The target is a general stress protein with an FMN-binding split barrel domain, from the Chryseobacterium group.

Target sequence: MKKASLKTIAERMKNLDFCMMVTQDGKQVSHSRPMSNNGKVEYDGDSWFFSYEDSHKVDQIMNNHHVNLIYQTDDLLFIECIGAGEIIQDKDTLKEKWVEDLDQWFPQGIETPGICLIKVRASKVRFWHKEEEGEYTSKS

Starting minibinder sequence: SEAERIIKRIREVIYYLGAFKLEEATAREVRSLIRRFRNTNDIKELDRIKKALEKILFQLMLKS

A model of the two together, with the target as the first chain:
Amino acid sequence: MKKASLKTIAERMKNLDFCMMVTQDGKQVSHSRPMSNNGKVEYDGDSWFFSYEDSHKVDQIMNNHHVNLIYQTDDLLFIECIGAGEIIQDKDTLKEKWVEDLDQWFPQGIETPGICLIKVRASKVRFWHKEEEGEYTSKS
Amino acid sequence: SEAERIIKRIREVIYYLGAFKLEEATAREVRSLIRRFRNTNDIKELDRIKKALEKILFQLMLKS
């Protein structure tokens, strides 16, 4: 796999919204579901998703922090993020990551009962785009 | 155009909604929104349909 910079990964990620988030249960069986990153943020190695703290995915991440994110586009771009998930309930972070579009759906905003963030910090990101490919590996 | 962008987004959201097992009431709401989508060319109506579908999808994603 050809070595890729974080900048190259960020360029591939810049217009992506939906991915499959893969988590594991207590028997190491993988579970997945679609997730939205709520739009454009310059990718810096961290991916952020809103969730309810009592969801199956949050329970699974709290018991096994390994998370994969899979992106696929109609332009034959495929991205695999291999990372670690962390549940964030801190109000300042929720406020920082909050997007205006959510206000219409969540009148209580960051005070919405049970709302949290899932932070996925990548250790490795691979992409395939037609005949091009690359892999970024985090230094830490 | 703006209309084409909204239509593309509606189709994308409908595609992702297919990944969820919907309760009957939610499935009826989604079907009603899809019916409205098929029967309109009005940009304001298209935008309302988009937002309603996005809300359903996002709430399902938070819970999943």

All structures and binding outcomes here are computed predictions, not experimental measurements.

The first design swaps binder tyrosine 16 to alanine and leucine 62 to lysine. Tyr16 rests on target Phe18 and Pro34, while Leu62 sits among target Phe50, Ser51, Tyr52 and Phe106. The pair is predicted to be deleterious. No reliable binding mode emerges, plausibly because a ring is lost and a charge enters an aromatic pocket.

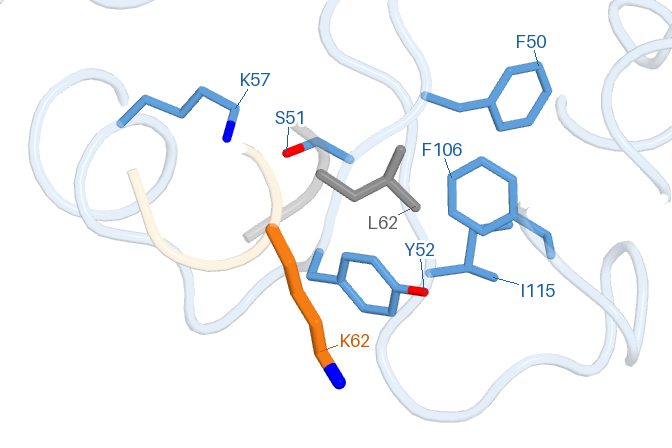
Leucine 62 to lysine near target Phe50, Tyr52 and Phe106, with the old side chain gray, the new orange and target residues blue. These views use one predicted model apiece and draw its polar contacts as dashes; the text counts only contacts that most of the models share.

The starting sequence, still the current lead, next takes arginine 9 to tyrosine, phenylalanine 20 to aspartate and glutamate 54 to methionine. Arg9 forms a salt bridge with target Asp17, and Phe20 and Glu54 touch target Pro34 and Trp105, respectively. The predicted effect is strongly deleterious. The binder cannot be placed with confidence, perhaps for want of the salt bridge or the ring against proline.

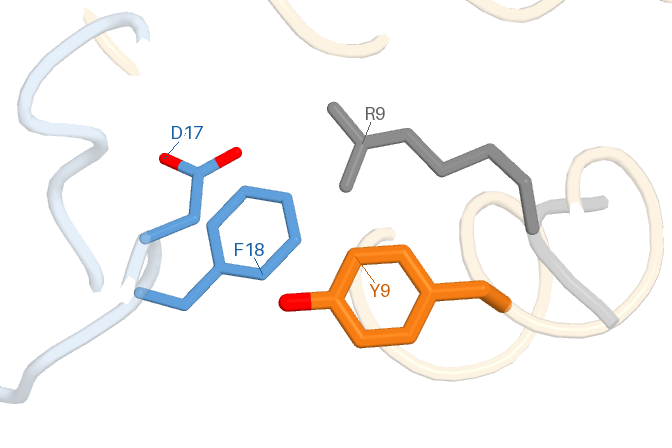
Arginine 9 to tyrosine, overlaid on the earlier pose beside target Asp17 and Phe18.

Glutamate 12 to tryptophan is paired with methionine 61 to tryptophan. Both original residues contact target Phe18, and Met61 also lies along target Pro34, Met35 and Ser36. This is predicted to be strongly deleterious. The complex becomes uncertain, and the bulky indoles may not fit.

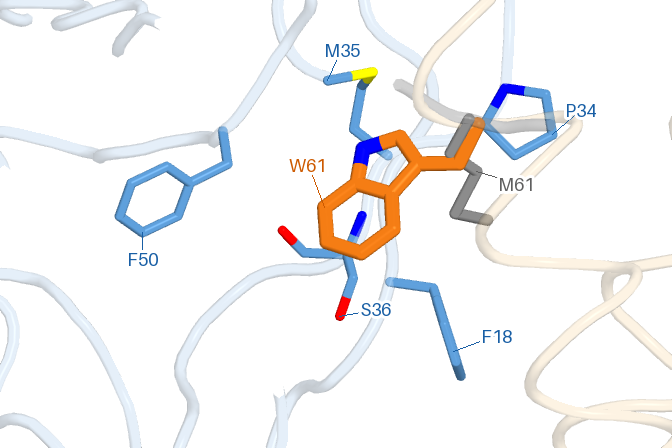
Methionine 61 to tryptophan near target Phe18, Pro34 and Met35.

Another design combines glutamate 12 to glutamine, valine 13 to leucine and lysine 63 to arginine. Glu12 meets target Phe18, Val13 has no stable partner, and Lys63 leans on target Tyr52. Together they are predicted to be deleterious. Gln12 and Arg63 keep those contacts and Leu13 grazes Phe18, leaving the decline unexplained.

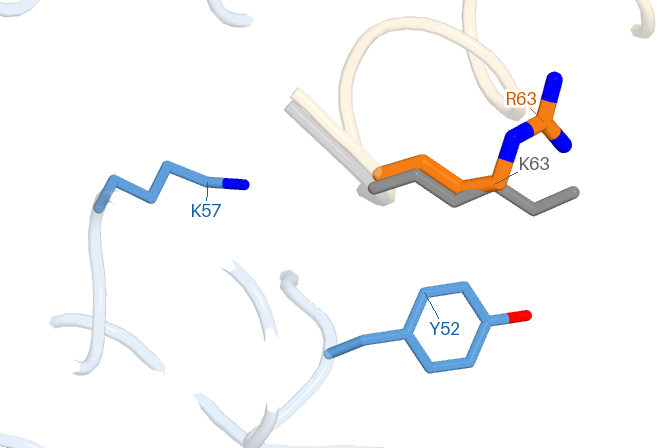
Lysine 63 to arginine beside target Tyr52 and Lys57.

In the binder's third helix, lysine 51 to alanine accompanies leucine 62 to glutamine. Lys51 skims target Gln104 and Trp105, whereas Leu62 occupies the aromatic pocket. A strongly deleterious effect is predicted. No dependable pose results, and since both polar replacements of Leu62 occur in poorer designs, the pocket probably prefers a hydrophobic occupant.

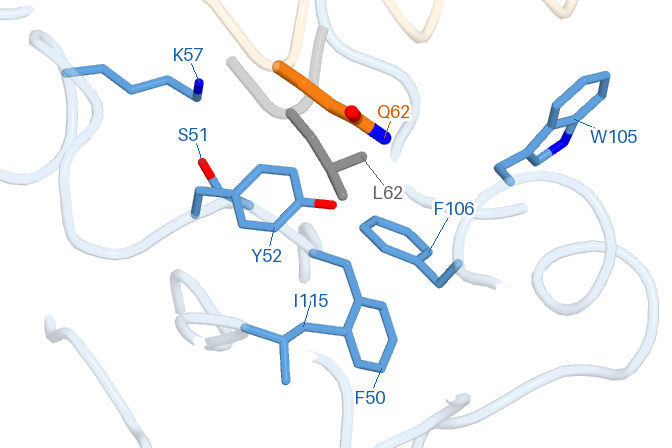
Leucine 62 to glutamine among target Phe50, Tyr52 and Phe106.

Glutamate 12 to asparagine and lysine 63 to serine shorten the side chains facing target Phe18 and Tyr52. The combination is predicted to be neutral and is not kept. Asn12 still meets Phe18, while Ser63 brushes target Tyr52, Ser55 and Lys57, suggesting that neither position needs a long side chain.

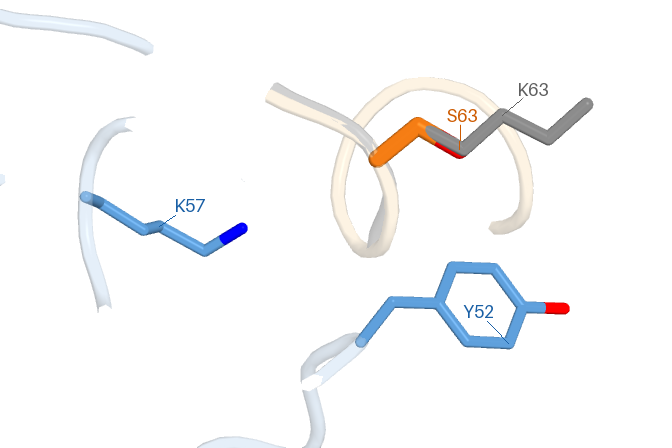
Lysine 63 to serine beside target Tyr52 and Lys57.

Next come arginine 9 to valine, methionine 61 to isoleucine and serine 64 to arginine. Arg9 pairs with target Asp17, Met61 lines the target strand around Met35, and Ser64 touches target Arg33, its backbone hydrogen-bonding to target Lys57. The set is predicted to be strongly deleterious. Placement is unreliable, possibly reflecting the lost salt bridge or an awkward branched residue at 61.

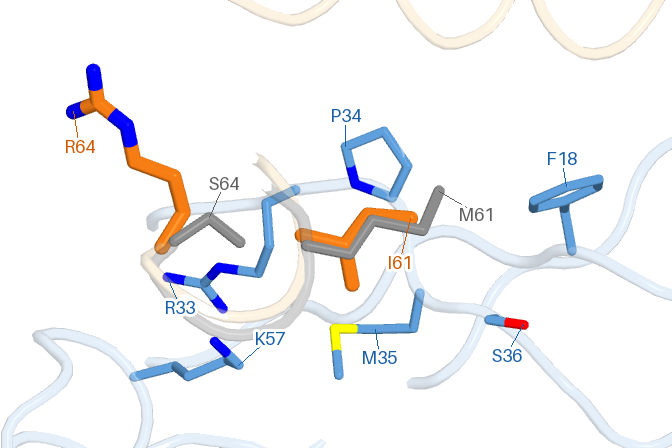
Methionine 61 to isoleucine and serine 64 to arginine near target Arg33, Met35 and Lys57.

Tyrosine 16 to phenylalanine and lysine 51 to glutamate alter a ring on target Phe18 and Pro34 and a charge near target Gln104 and Trp105. The prediction is neutral, so the current lead stands. Both new residues retain those contacts, implying that the hydroxyl and the positive charge matter little.

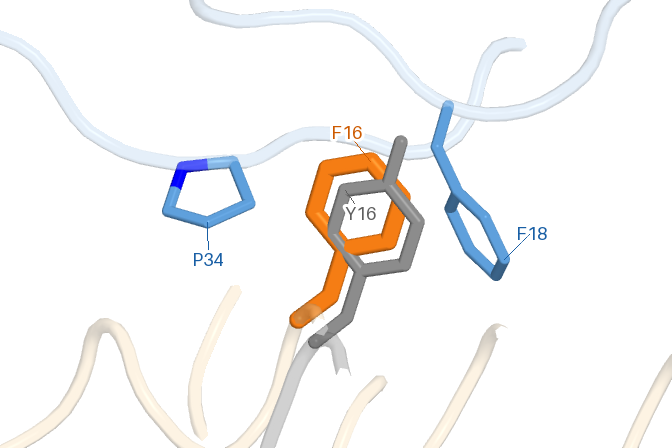
Tyrosine 16 to phenylalanine against target Phe18 and Pro34.

Alanine 19 to glycine is tried with lysine 63 to serine, trimming residues that touch target Pro34 and Tyr52, respectively. The pair is predicted to be beneficial, and this design becomes the current lead. Gly19 makes no persistent contact, and Ser63 lightly meets target Tyr52, Ser55 and Lys57. Because Ser63 also appears in a neutral design, glycine may help by leaving room for Pro34, although neither swap is isolated.

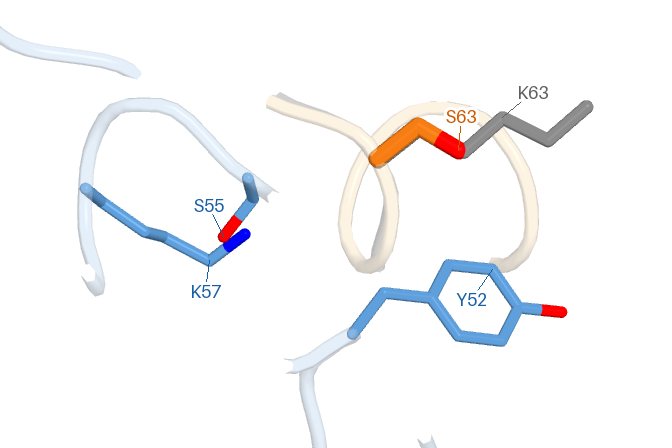
Lysine 63 to serine near target Tyr52, Ser55 and Lys57.

On this background come glutamate 12 to lysine, phenylalanine 20 to tyrosine and serine 63 to lysine, at positions adjoining target Phe18, Pro34 and Tyr52. The outcome is predicted to be deleterious. Lys12 gains a salt bridge to target Asp17, Tyr20 stays on Pro34 and Lys63 returns to Tyr52. These contacts offer no clear cause, though undoing Ser63 may contribute.

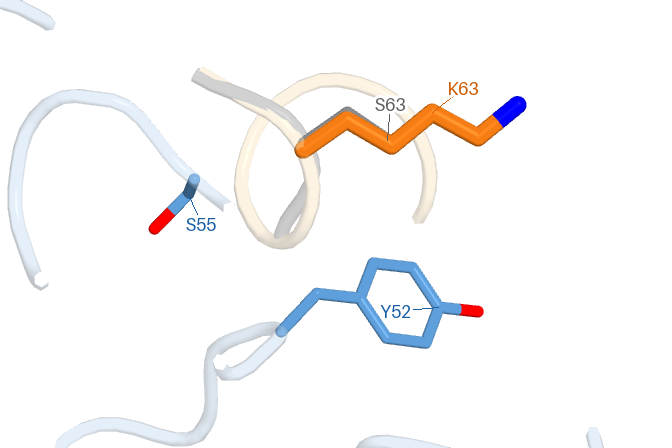
Serine 63 to lysine beside target Tyr52 and Ser55.

Glutamate 12 to aspartate, tyrosine 16 to phenylalanine and phenylalanine 20 to arginine all affect residues covering the target's Phe18 and Pro34 patch. They are predicted to be strongly deleterious. The binder finds no convincing position. Since Phe16 is tolerated earlier, likelier causes are aspartate, a poor helix former, or a charge replacing the ring at 20.

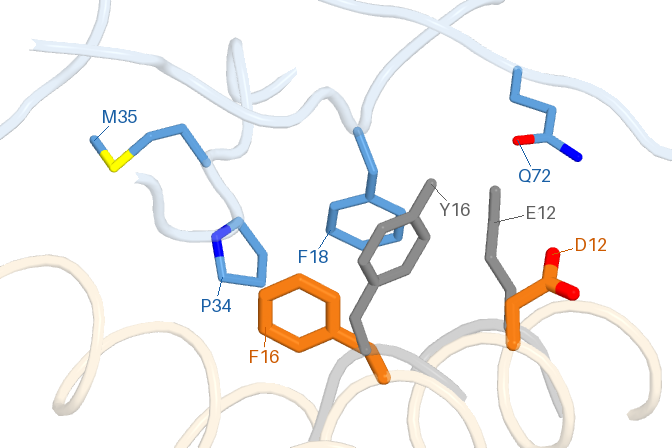
Tyrosine 16 to phenylalanine and glutamate 12 to aspartate, overlaid on the earlier pose near target Phe18 and Pro34.

A further design carries tyrosine 16 to tryptophan, leucine 57 to histidine and methionine 61 to serine. All three old residues touch target Phe18, with Tyr16 and Met61 also reaching target Pro34. Predicted to be beneficial, the swaps enter the current lead. Trp16 spans target Phe18, Cys19 and Met20, and His57 covers target Phe18, Pro34 and Met35. Ser61 keeps Met35 and a backbone hydrogen bond to target Lys57. Elsewhere, binder Tyr15 hydrogen-bonds to target Gln72 and Leu62 reaches target Ile115. Shrinking residue 61 may make room for the new rings, but the credit cannot be divided.

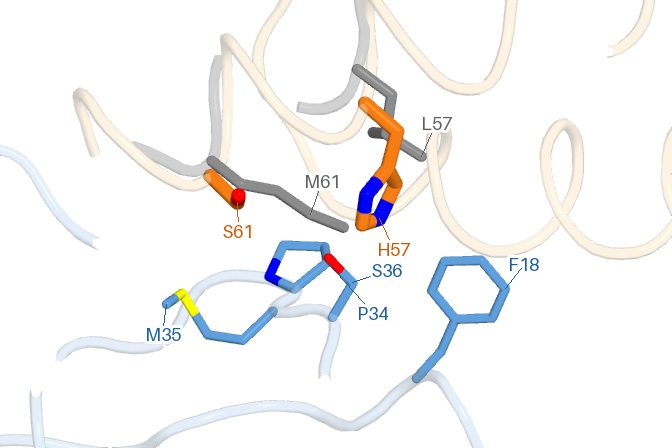
Methionine 61 to serine and leucine 57 to histidine against target Phe18, Pro34 and Met35.

Lysine 51 to glutamate and glutamate 54 to tyrosine replace two residues that now only graze target Trp105. The predicted effect is beneficial, and both are carried forward. Glu51 remains peripheral, while Tyr54 lies against target Asp17 and Phe18 and hydrogen-bonds to Asp17. Binder Lys8 gains a salt bridge with target Asp74 as Tyr15 loses its hydrogen bond. Tyrosine, offering both a ring and a donor, is the likelier contributor, given that Glu51 also occurs in a neutral design.

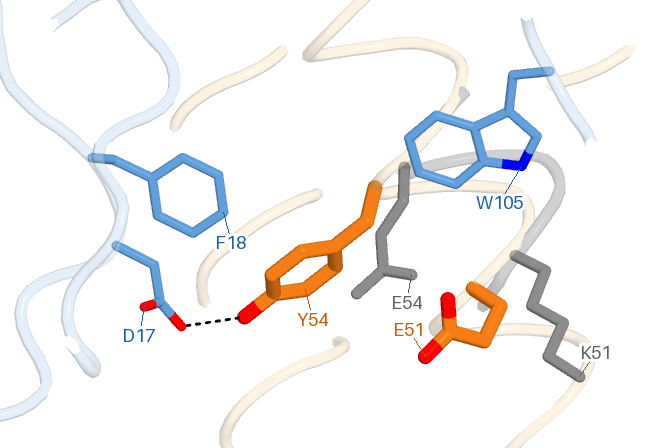
Glutamate 54 to tyrosine and lysine 51 to glutamate with target Asp17, Phe18 and Trp105.

In the binder's first helix, tyrosine 15 to phenylalanine and glycine 19 to serine modify glancing contacts with target Gln72 and Pro34. This pair is predicted to be deleterious. Phe15 has no lasting contact, and Ser19 presses on Pro34. Losing the hydroxyl at 15 or crowding the proline could be responsible.

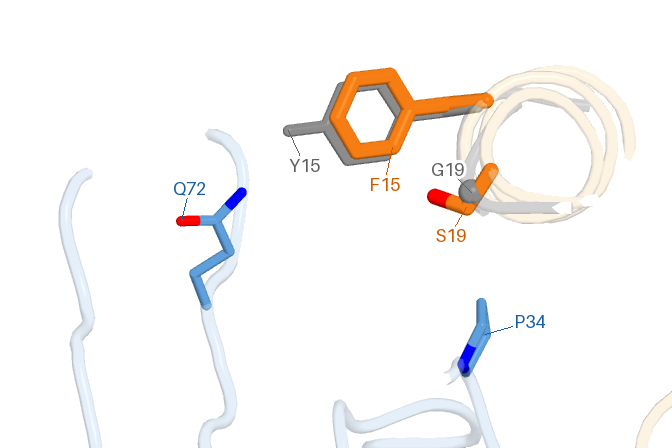
Glycine 19 to serine and tyrosine 15 to phenylalanine near target Pro34 and Gln72.

Glutamate 12 to asparagine is then combined with lysine 21 to glutamate and valine 30 to isoleucine. Of the old residues, only Glu12 consistently touches the target, at Phe18. The trio is predicted to be beneficial and joins the current lead. Asn12 stays on Phe18, while Glu21 and Ile30 remain off the interface. Binder Tyr15 regains its bond to target Gln72, and Lys8 loses its salt bridge. The contacts do not clearly explain the gain.

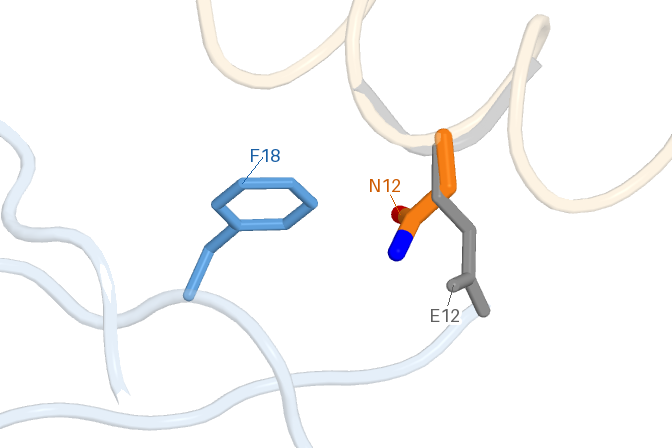
Glutamate 12 to asparagine beside target Phe18.

Tyrosine 15 to lysine and serine 64 to arginine replace the partners of target Gln72 and Arg33. The result is predicted to be neutral, and neither swap is retained. Lys15 forms a salt bridge with target Asp74, and Arg64 stays against Arg33, adding a backbone hydrogen bond. These gains may simply offset the lost bond to Gln72.

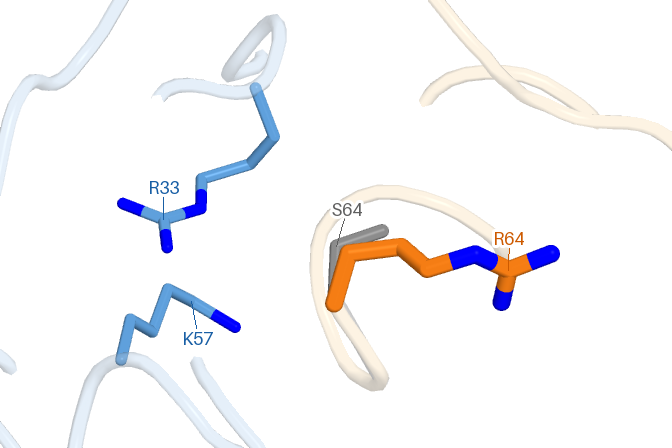
Serine 64 to arginine near target Arg33 and Lys57.

The best design overall is thus the current lead, carrying Asn12, Trp16, Gly19, Glu21, Ile30, Glu51, Tyr54, His57, Ser61 and Ser63. Relative to the start, these swaps together are predicted to be strongly beneficial, and the interface is modelled with confidence.

Final sequence: SEAERIIKRIRNVIYWLGGFELEEATAREIRSLIRRFRNTNDIKELDRIKEALYKIHFQLSLSS

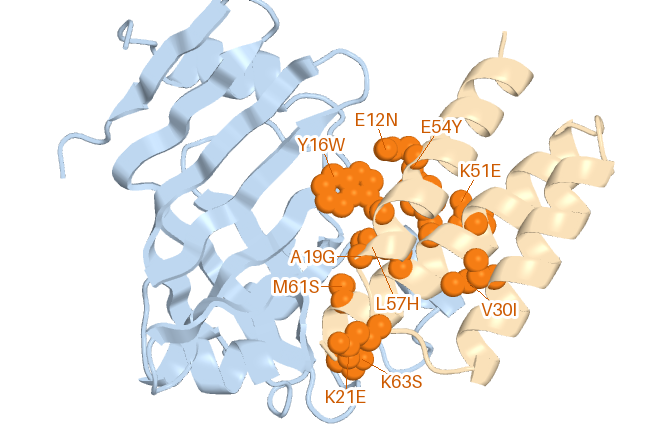
The final complex, with the target pale blue, the binder pale orange and side chains that differ from the start as orange spheres.

The predictions favor a binder that covers two hydrophobic areas of this target. At one, binder Phe58 meets target Phe50, Leu102, Trp105 and Phe106, while Leu62 fills the adjoining pocket and its backbone hydrogen-bonds to target Ser51, Tyr52 and Lys57. At the other, the rings of binder Trp16, Tyr54 and His57 surround target Phe18, and binder Phe20 rests on target Pro34. Polar partners complete the interface: binder Arg9 and Tyr54 for target Asp17, Tyr15 for target Gln72, and His57 for target Ser36. Small residues are favored at binder positions 19, 61 and 63.

The predictions disfavor polar side chains at 62, charges at 20, bulky or branched replacements at 61, and loss of Arg9 or the ring at 16, although each of these lessons is inferred from swaps made in combination.